The starting design is an antibody Fv modelled against a putative ATP-dependent zinc protease domain-containing protein from Gammaproteobacteria.

Target: MSEVTTGETTSVCQHGDRYILGNREMTHQIDHHAVNLTTLIDSGSTLSSMDPRDIEVKTHTNGSRWVYFNIPKDDHQAQMLRLVKPLKRYAWIQTHSGKPTKRPVIETAISLGPITTTTAFSLTERSAFNEKILLGKNTLDGIALIDPSSDYLLQHGCL

Starting design: VH: QVQLVQSGAEVKKPGASVKVSCKASGYTFTNYAIQWVRQAPGQGLEWVGWINPRIGYTFYAQKFRGRVTMTRDTSISTAYMELSRLRSDDTAVYYCARFVRTRHGFALDYWGRGTLVTVSS VL: QAVLTQPPSVSGAPGQRVTISCTGSSSSISSGLDFHWYQQLPGTAPKLLIYGNNNRPHGVPDRFSGSKSGTSASLAITGLQAEDEADYYCQSLDISINQYVFGGGTQLTVL

Folding the sequences together gives this model.
């Protein structure tokens, strides 16, 4: 009987309590809404980010501040999801043009494969890569190890 | 000797449900996902979904969401696929297959012999 | 619009080379994704033939080979034999809906 693998077998997406992620993974929920967004896994970034559209920060009459923004539901951007989240803080994001840019930070739930976690995201343009979501150290710490030779490991049953 | 032994053929009426079993042997059941693939008579292969037997996590093709449930019993190394609200176009051979990660990608390296499900009025 | 498009049939004489294409929709298939090939002999379950674009499992003869270019793949069979008469399916991941997909299959006839 043929085997795939003389010496090439593993089907593991976990090591201890941590998931093994590739360089890119698919996000299938944001704020409990279904999406299908390619997500860059970036241990070199301190703070996770989303690349939103139509950002508005509004101060409500009680003084609380809220961020209104759109994100695409998929990488083709055919449909948009409108989100409203409390402003957690601002972050200064370094740009290639030299001036730091002040960006809102929100906190929301995100799901990739079997992982669901609530984490902070800056709302900033991420033009260097075409991915709309980047997960940085604030999200990955304690949750993930990265396999730099792979993509989309969570789509393979996450064993 | 990896084997996937599937339950026998089933005949069902429209609107009923069917549950197909897939018993694994020759390897550690919880270390490999099980995928389900179907093939209607004279037609090609169609992916249905997969289950991670260690944690029970599942992912289904959009076409089957709401009608398919994949489960497993790790104590007897058996995966199950249940399809409800059957229609005549669900008539197919249903295969289970072992899903393996290699350093060169992901593949279905061992397949069951298939279970024919016939839906007729 | 099929996500993975294969010719419905190909044919060749014993000893010849045939190729089977698998053309991925660029809106659904990323260039970083791998292709796998399965052989299905009449009346049997599919069998893994090529994985990770160009790797053969043990027991698969070296006259079977695979390749990838961008979002498309090709299976080549050299030294064609009567026993190669089968259906051949490519498989990849449709990243736009996060689902595995098969090509429509190619029936190989050995003349």
């Amino acid at each position: 009987m043929s085997e795939v693998t003389t010496g090439e077998t593993t089907s593991v997406c976990q090591h201890g309590d941590r998931y093994i992620l590739g360089n890119r993974e698919m996000t299938h929920q944001i704020d409990h809404h279904a999406v299908n967004l390619t997500t860059l896994i970036d241990s070199g970034s301190t703070l996770s980010s989303m690349d939103p559209r139509d950002i508005e920060v509004k101060t409500h009459t009680n003084g609380s501040r809220w961020v209104y923004f759109n994100i695409p539901k998929d990488d083709h951007q055919a449909q948009m999801l409108r989100l409203v989240k409390p402003l957690k803080r601002y972050a200064w994001i370094q740009t290639h043009s030299g001036k730091p840019t002040k960006r809102p930070v929100i906190e929301t739930a995100i799901s990739l494969g079997p992982i669901t976690t609530t984490t902070a995201f800056s709302l900033t343009e991420r033009s260097a890569f075409n991915e709309k979501i980047l997960l940085g150290k604030n999200t990955l710490d304690g949750i993930a190890l990265i396999d730099p030779s792979s993509d989309y490991l969570l789509q393979h049953g996450c064993l | 000797q990896v084997q996937l032994v599937q339950s026998g053929a089933e005949v069902k009426k429209p609107g009923a449900s069917v549950k197909v079993s897939c018993k694994a042997s020759g390897y550690t059941f919880t270390n490999y996902a099980i995928q389900w693939v179907r093939q209607a008579p004279g037609q090609g292969l169609e992916w249905v979904g997969w289950i991670n037997p260690r944690i029970g996590y599942t992912f289904y093709a959009q076409k089957f969401r709401g009608r398919v449930t994949m489960t497993r019993d790790t104590s007897i190394s058996t995966a199950y696929m249940e399809l409800s609200r059957l229609r005549s176009d669900d008539t197919a051979v249903y295969y289970c297959a072992r899903f393996v990660r290699t350093r060169h990608g992901f593949a279905l390296d061992y397949w069951g012999r298939g279970t024919l499900v016939t839906v007729s009025s | 619009q099929a996500v993975l498009t294969q010719p419905p049939s190909v044919s060749g004489a014993p000893g010849q080379r045939v190729t089977i294409s698998c053309t991925g929709s660029s809106s659904s298939i990323s260039s970083g994704l791998d292709f796998h090939w399965y052989q299905q002999l009449p009346g049997t379950a599919p069998k893994l033939l090529i994985y990770g674009n160009n790797n053969r499992p043990h027991g698969v003869p070296d006259r079977f080979s695979g390749s990838k270019s961008g979002t498309s793949a090709s299976l080549a069979i050299t030294g064609l034999q009567a026993e190669d008469e089968a259906d051949y399916y490519c498989q990849s991941l449709d990243i736009s809906i996060n689902q595995y997909v098969f090509g429509g299959g190619t029936q190989l006839t050995v003349l």

Numbering is sequential along each chain and follows no antibody scheme. Heavy-chain CDR-H2 rests on target Gly113, Pro114 and the C-terminal tail. CDR-H3 and light-chain CDR-L3 meet at target His156, while heavy-chain Arg101 forms a salt bridge with target Asp147. All structures and outcomes here are computed predictions, unconfirmed by experiment.

## Candidate 1

Heavy-chain Tyr57 lies against target Gly113 and Pro114 and hydrogen-bonds to the Gly113 backbone. Is predicted binding tighter or looser after Tyr57Ala?

Looser. The candidate has no reliable pose, but alanine presumably sacrifices both the ring's packing and the hydroxyl's bond. The starting design remains the incumbent, the best so far.

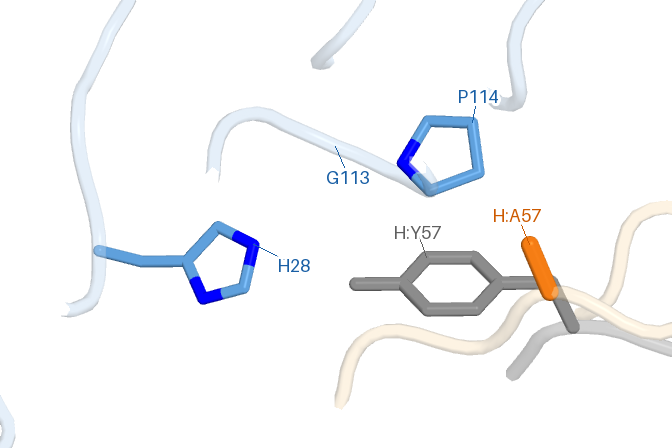
Heavy-chain Tyr57Ala, old side chain gray and new orange, with target His28, Gly113 and Pro114 in blue. Throughout, dashed lines are the polar contacts of just the one model drawn; only those that persist from model to model count as bonds in the text.

## Candidate 2

Heavy-chain Thr30 grazes target Leu159, and heavy-chain Thr102 rests against target Glu8. With Thr30Ile and Thr102Lys, is predicted binding better, worse or the same?

About the same, so neither is kept. Ile30 remains peripheral, and Lys102 only brushes target Gly7 and Glu8, forming no salt bridge. Some contacts disappear elsewhere, including heavy-chain Arg54's hydrogen bond to target Gln14, with little net effect.

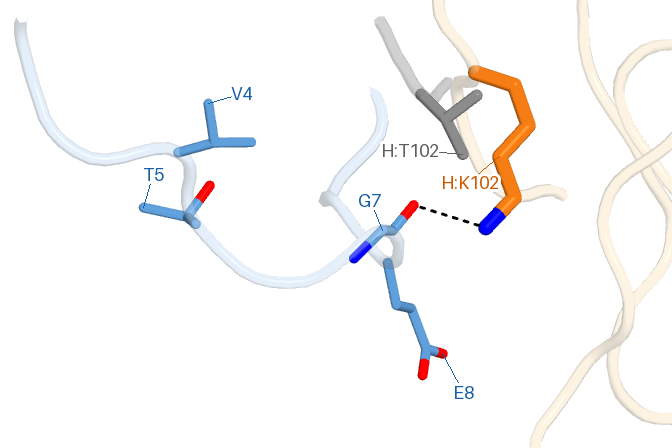
Heavy-chain Thr102Lys with target Val4, Thr5, Gly7 and Glu8.

## Candidate 3

Heavy-chain Phe99 presses against target His156. Does Phe99Tyr leave predicted binding unchanged?

Yes, essentially, and the incumbent stays. Tyrosine keeps the packing and adds a hydrogen bond to His156, which may only repay the cost of stripping water from its hydroxyl.

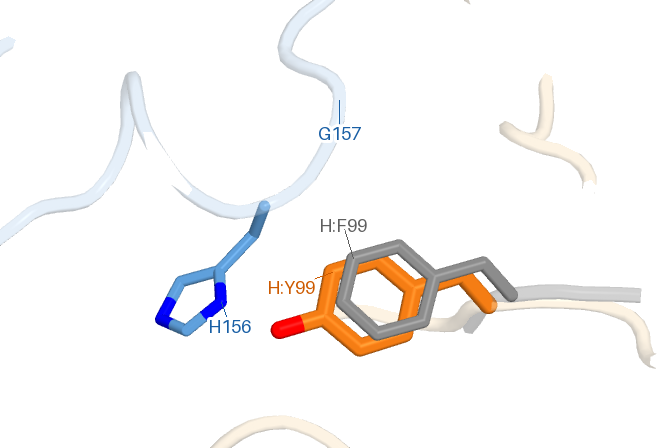
Heavy-chain Phe99Tyr with target His156 and Gly157.

## Candidate 4

Heavy-chain Ile55 sits against target Pro114. Is Ile55Asn good or bad for modelled binding?

Bad, so isoleucine stays. No dependable pose emerges, but a polar amide is probably a poorer partner for proline's nonpolar ring.

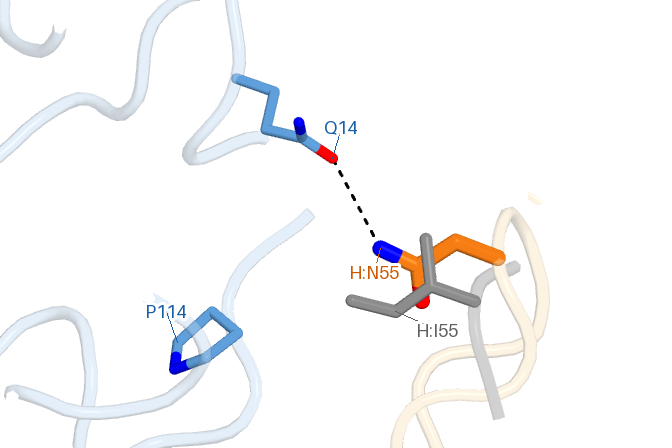
Heavy-chain Ile55Asn with target Gln14 and Pro114.

## Candidate 5

Heavy-chain Tyr57 covers target Gly113 and Pro114. Heavy-chain Arg101 pairs with target Asp147, bonds to the Val12 backbone and touches Leu153. Does a candidate with Tyr57Asp and Arg101Glu retain less predicted affinity than the incumbent?

Yes, far less, and it is dropped. Its pose is uncertain. Glu101 would plausibly repel Asp147, and Asp57 lacks the ring, but their shares of the loss cannot be separated.

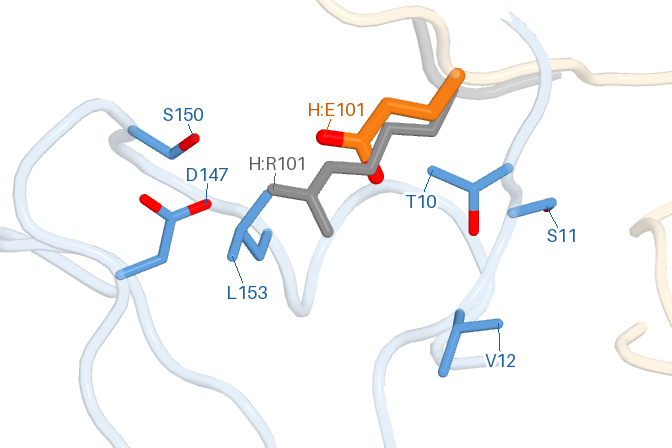
Heavy-chain Arg101Glu, laid onto the earlier design's pose, with target Val12, Asp147 and Leu153.

## Candidate 6

Heavy-chain Phe99Leu replaces the aromatic ring lying against target His156. Is binding expected to be tighter or looser?

Much tighter, making this the incumbent. Leu99 touches the same histidine, so the contacts alone do not explain the gain. Since phenylalanine and tyrosine fare alike, a smaller, nonplanar side chain may fit this spot better.

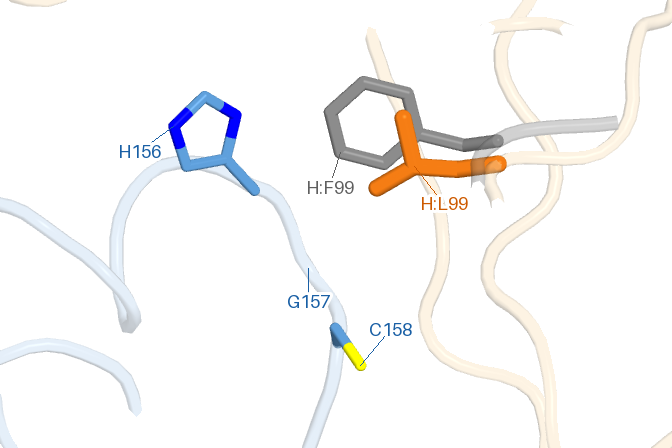
Heavy-chain Phe99Leu with target His156, Gly157 and Cys158.

## Candidate 7

Heavy-chain Asn52 bonds to the backbone of target Gly157 and touches Leu159. Heavy-chain His104 lies against target Glu8 and hydrogen-bonds to it. Do Asn52His and His104Tyr make predicted binding better, worse or the same?

Better, and both carry forward. Each new residue keeps the packing but loses the hydrogen bond. Meanwhile, heavy-chain Arg103 gains a salt bridge with target Glu8, heavy-chain Trp50 reaches target Leu159, and light-chain Leu93 meets target His156. This rearrangement may explain the gain, though neither mutation can be credited alone.

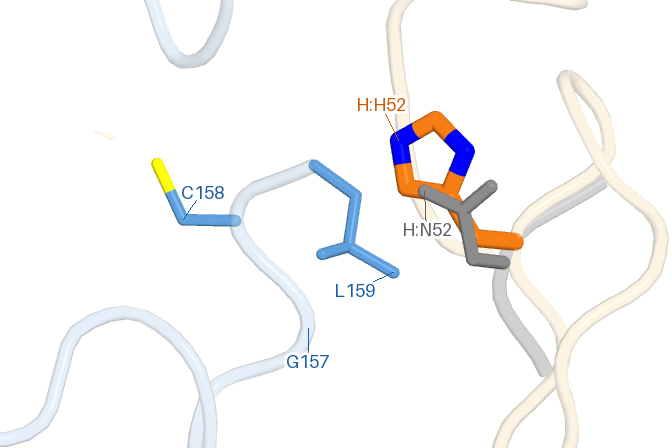
Heavy-chain Asn52His with target Gly157, Cys158 and Leu159.

## Candidate 8

Heavy-chain Tyr57 now touches target Leu159 as well as Gly113 and Pro114, while light-chain Pro57 rests on target Thr5. Are heavy-chain Tyr57Asn and light-chain Pro57Asn together good or bad for computed binding?

Very bad, and neither is kept. No trustworthy pose results. Small polar side chains may weaken both packing sites, but this pair cannot show which matters more.

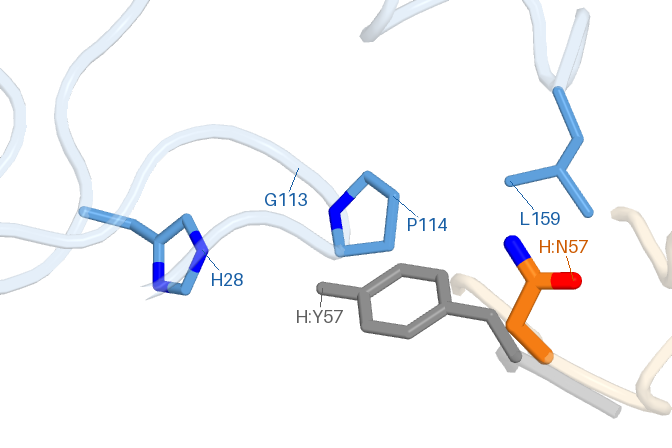
Heavy-chain Tyr57Asn with target His28, Gly113, Pro114 and Leu159.

## Candidate 9

Heavy-chain Arg54 hydrogen-bonds to target Gln14 and the Leu159 backbone, and neighbouring Ile55 touches target Pro114. Do Arg54Leu and Ile55Arg leave less predicted affinity than the incumbent has?

Yes, so the incumbent stands. Leu54 only skims Gln14, while Arg55 bonds to it and to the backbone of target Gly16. Position 55 no longer packs against Pro114, and heavy-chain Tyr57 loses target Gly113. The new bonds apparently cannot cover these losses.

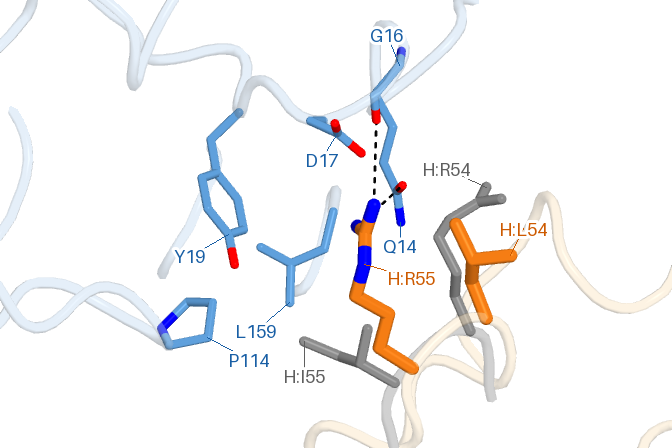
Heavy-chain Arg54Leu and Ile55Arg with target Gln14, Gly16, Pro114 and Leu159.

## Candidate 10

Heavy-chain Tyr57Asn now comes alone, replacing the ring that spans target Gly113, Pro114 and Leu159. Is modelled binding tighter or looser?

Much looser, and tyrosine stays. Asn57 retains only a glancing contact with Leu159, and heavy-chain Arg54 loses target Gln14. This mutation could by itself account for candidate 8. Together with the alanine result, it suggests that the site needs tyrosine's reach and broad surface.

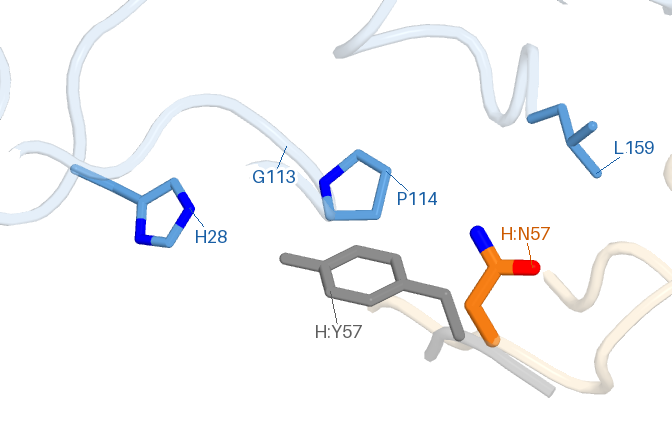
Heavy-chain Tyr57Asn with target His28, Gly113, Pro114 and Leu159.

## Candidate 11

Light-chain Leu93 and Tyr100 both touch target His156, with Tyr100 also hydrogen-bonding to it. Is a candidate with Leu93Tyr and Tyr100Arg predicted to bind better, worse or the same?

About the same, so it is set aside. Both new residues touch His156, and Tyr93 and Arg100 bond to the target backbone at Gln155 and His156, respectively. However, heavy-chain Leu99 loses His156 and light-chain Asn98 loses target Met26, so gains and losses may cancel.

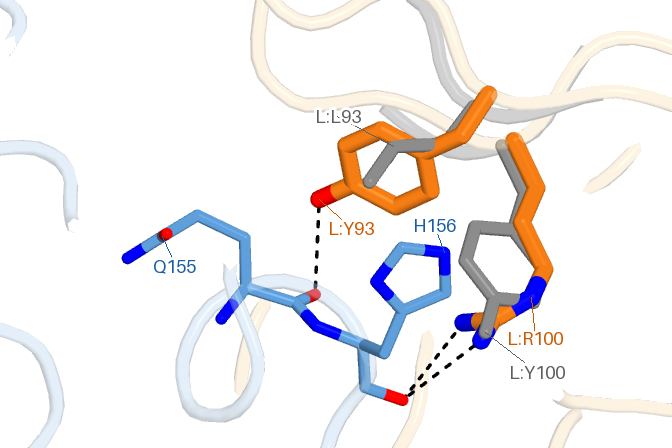
Light-chain Leu93Tyr and Tyr100Arg with target Gln155 and His156.

## Candidate 12

Heavy-chain His52 rests on target Leu159, and light-chain Tyr100 packs and hydrogen-bonds with target His156. Do heavy-chain His52Asn and light-chain Tyr100Gln leave predicted binding unchanged?

No, it goes up, and this becomes the incumbent. The restored Asn52 regains its bond to the target backbone at Gly157. Gln100 bonds to that backbone at Gln155, and heavy-chain Gln35 at His156. Holding these consecutive residues plausibly secures the tail, although neither mutation is tested alone.

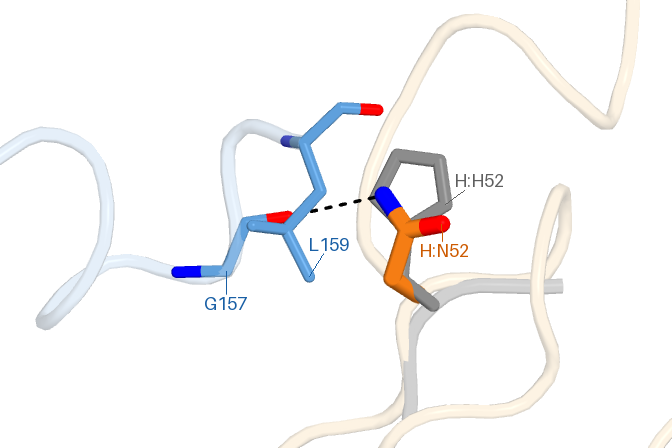
Heavy-chain His52Asn with target Gly157 and Leu159.

## Candidate 13

Heavy-chain Arg54 touches target Gln14 and bonds to the Leu159 backbone. Light-chain Ile95 lies against target Tyr152 and bonds through its own backbone to target Asn36. Are Arg54Thr and Ile95Glu good or bad for expected binding?

Very bad, and both are discarded. The pose is unresolved. Threonine probably lacks arginine's reach, and glutamate puts charge into a nonpolar contact, so either or both could be responsible.

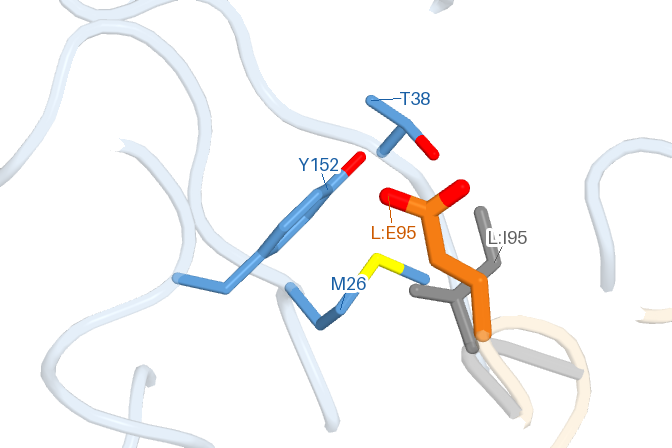
Light-chain Ile95Glu, laid onto the earlier design's pose, with target Met26, Thr38 and Tyr152.

## Candidate 14

Heavy-chain Arg54 spans target Gln14 and Leu159. Light-chain Tyr51, in the framework, touches target Thr6 and Glu8 and bonds to the Thr6 backbone. Does a candidate with Arg54Gly and Tyr51Trp retain less predicted affinity?

Yes, and the incumbent holds. Gly54 makes no lasting target contact, while Trp51 keeps the packing but loses the hydrogen bond. Either loss could explain the decline.

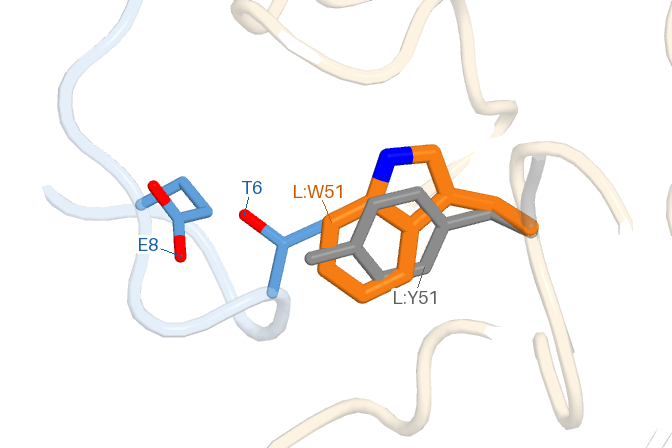
Light-chain Tyr51Trp with target Thr6 and Glu8.

## The resulting design

Candidate 12 is the best overall, with far better predicted binding than the start. It carries heavy-chain Phe99Leu and His104Tyr and light-chain Tyr100Gln.

Final design: VH: QVQLVQSGAEVKKPGASVKVSCKASGYTFTNYAIQWVRQAPGQGLEWVGWINPRIGYTFYAQKFRGRVTMTRDTSISTAYMELSRLRSDDTAVYYCARLVRTRYGFALDYWGRGTLVTVSS VL: QAVLTQPPSVSGAPGQRVTISCTGSSSSISSGLDFHWYQQLPGTAPKLLIYGNNNRPHGVPDRFSGSKSGTSASLAITGLQAEDEADYYCQSLDISINQQVFGGGTQLTVL

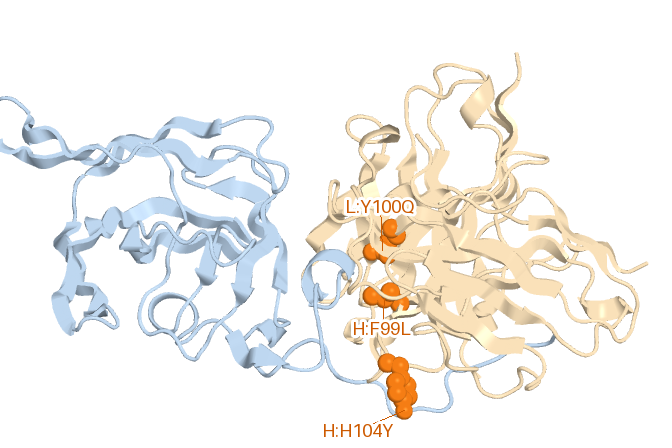
The final complex, with the target pale blue, the binder pale orange and side chains that differ from the start as orange spheres.

## What this target wants

The predictions favor a binder that grips the target's tail from Gln155 to Leu159. Beside target His156, they prefer leucine to phenylalanine or tyrosine at heavy-chain position 99. Heavy-chain Gln35, Trp50 and Asn52 and light-chain Gln100 supply hydrogen bonds to the tail's backbone. Over target Pro114, the predictions favor aromatic Tyr57 and nonpolar Ile55 in the heavy chain.

Paired mutations give less certain support for heavy-chain Arg101 opposite target Asp147, heavy-chain Arg54 at the tail's end, heavy-chain Tyr104 and light-chain Tyr51 near target Glu8, and nonpolar light-chain Ile95 against target Tyr152.

The predictions argue against short side chains at heavy-chain 57, polar ones at heavy-chain 55 and, more tentatively, acidic ones at heavy-chain 101 or light-chain 95. They also give no reason to trade established packing for extra hydrogen bonds around target Pro114.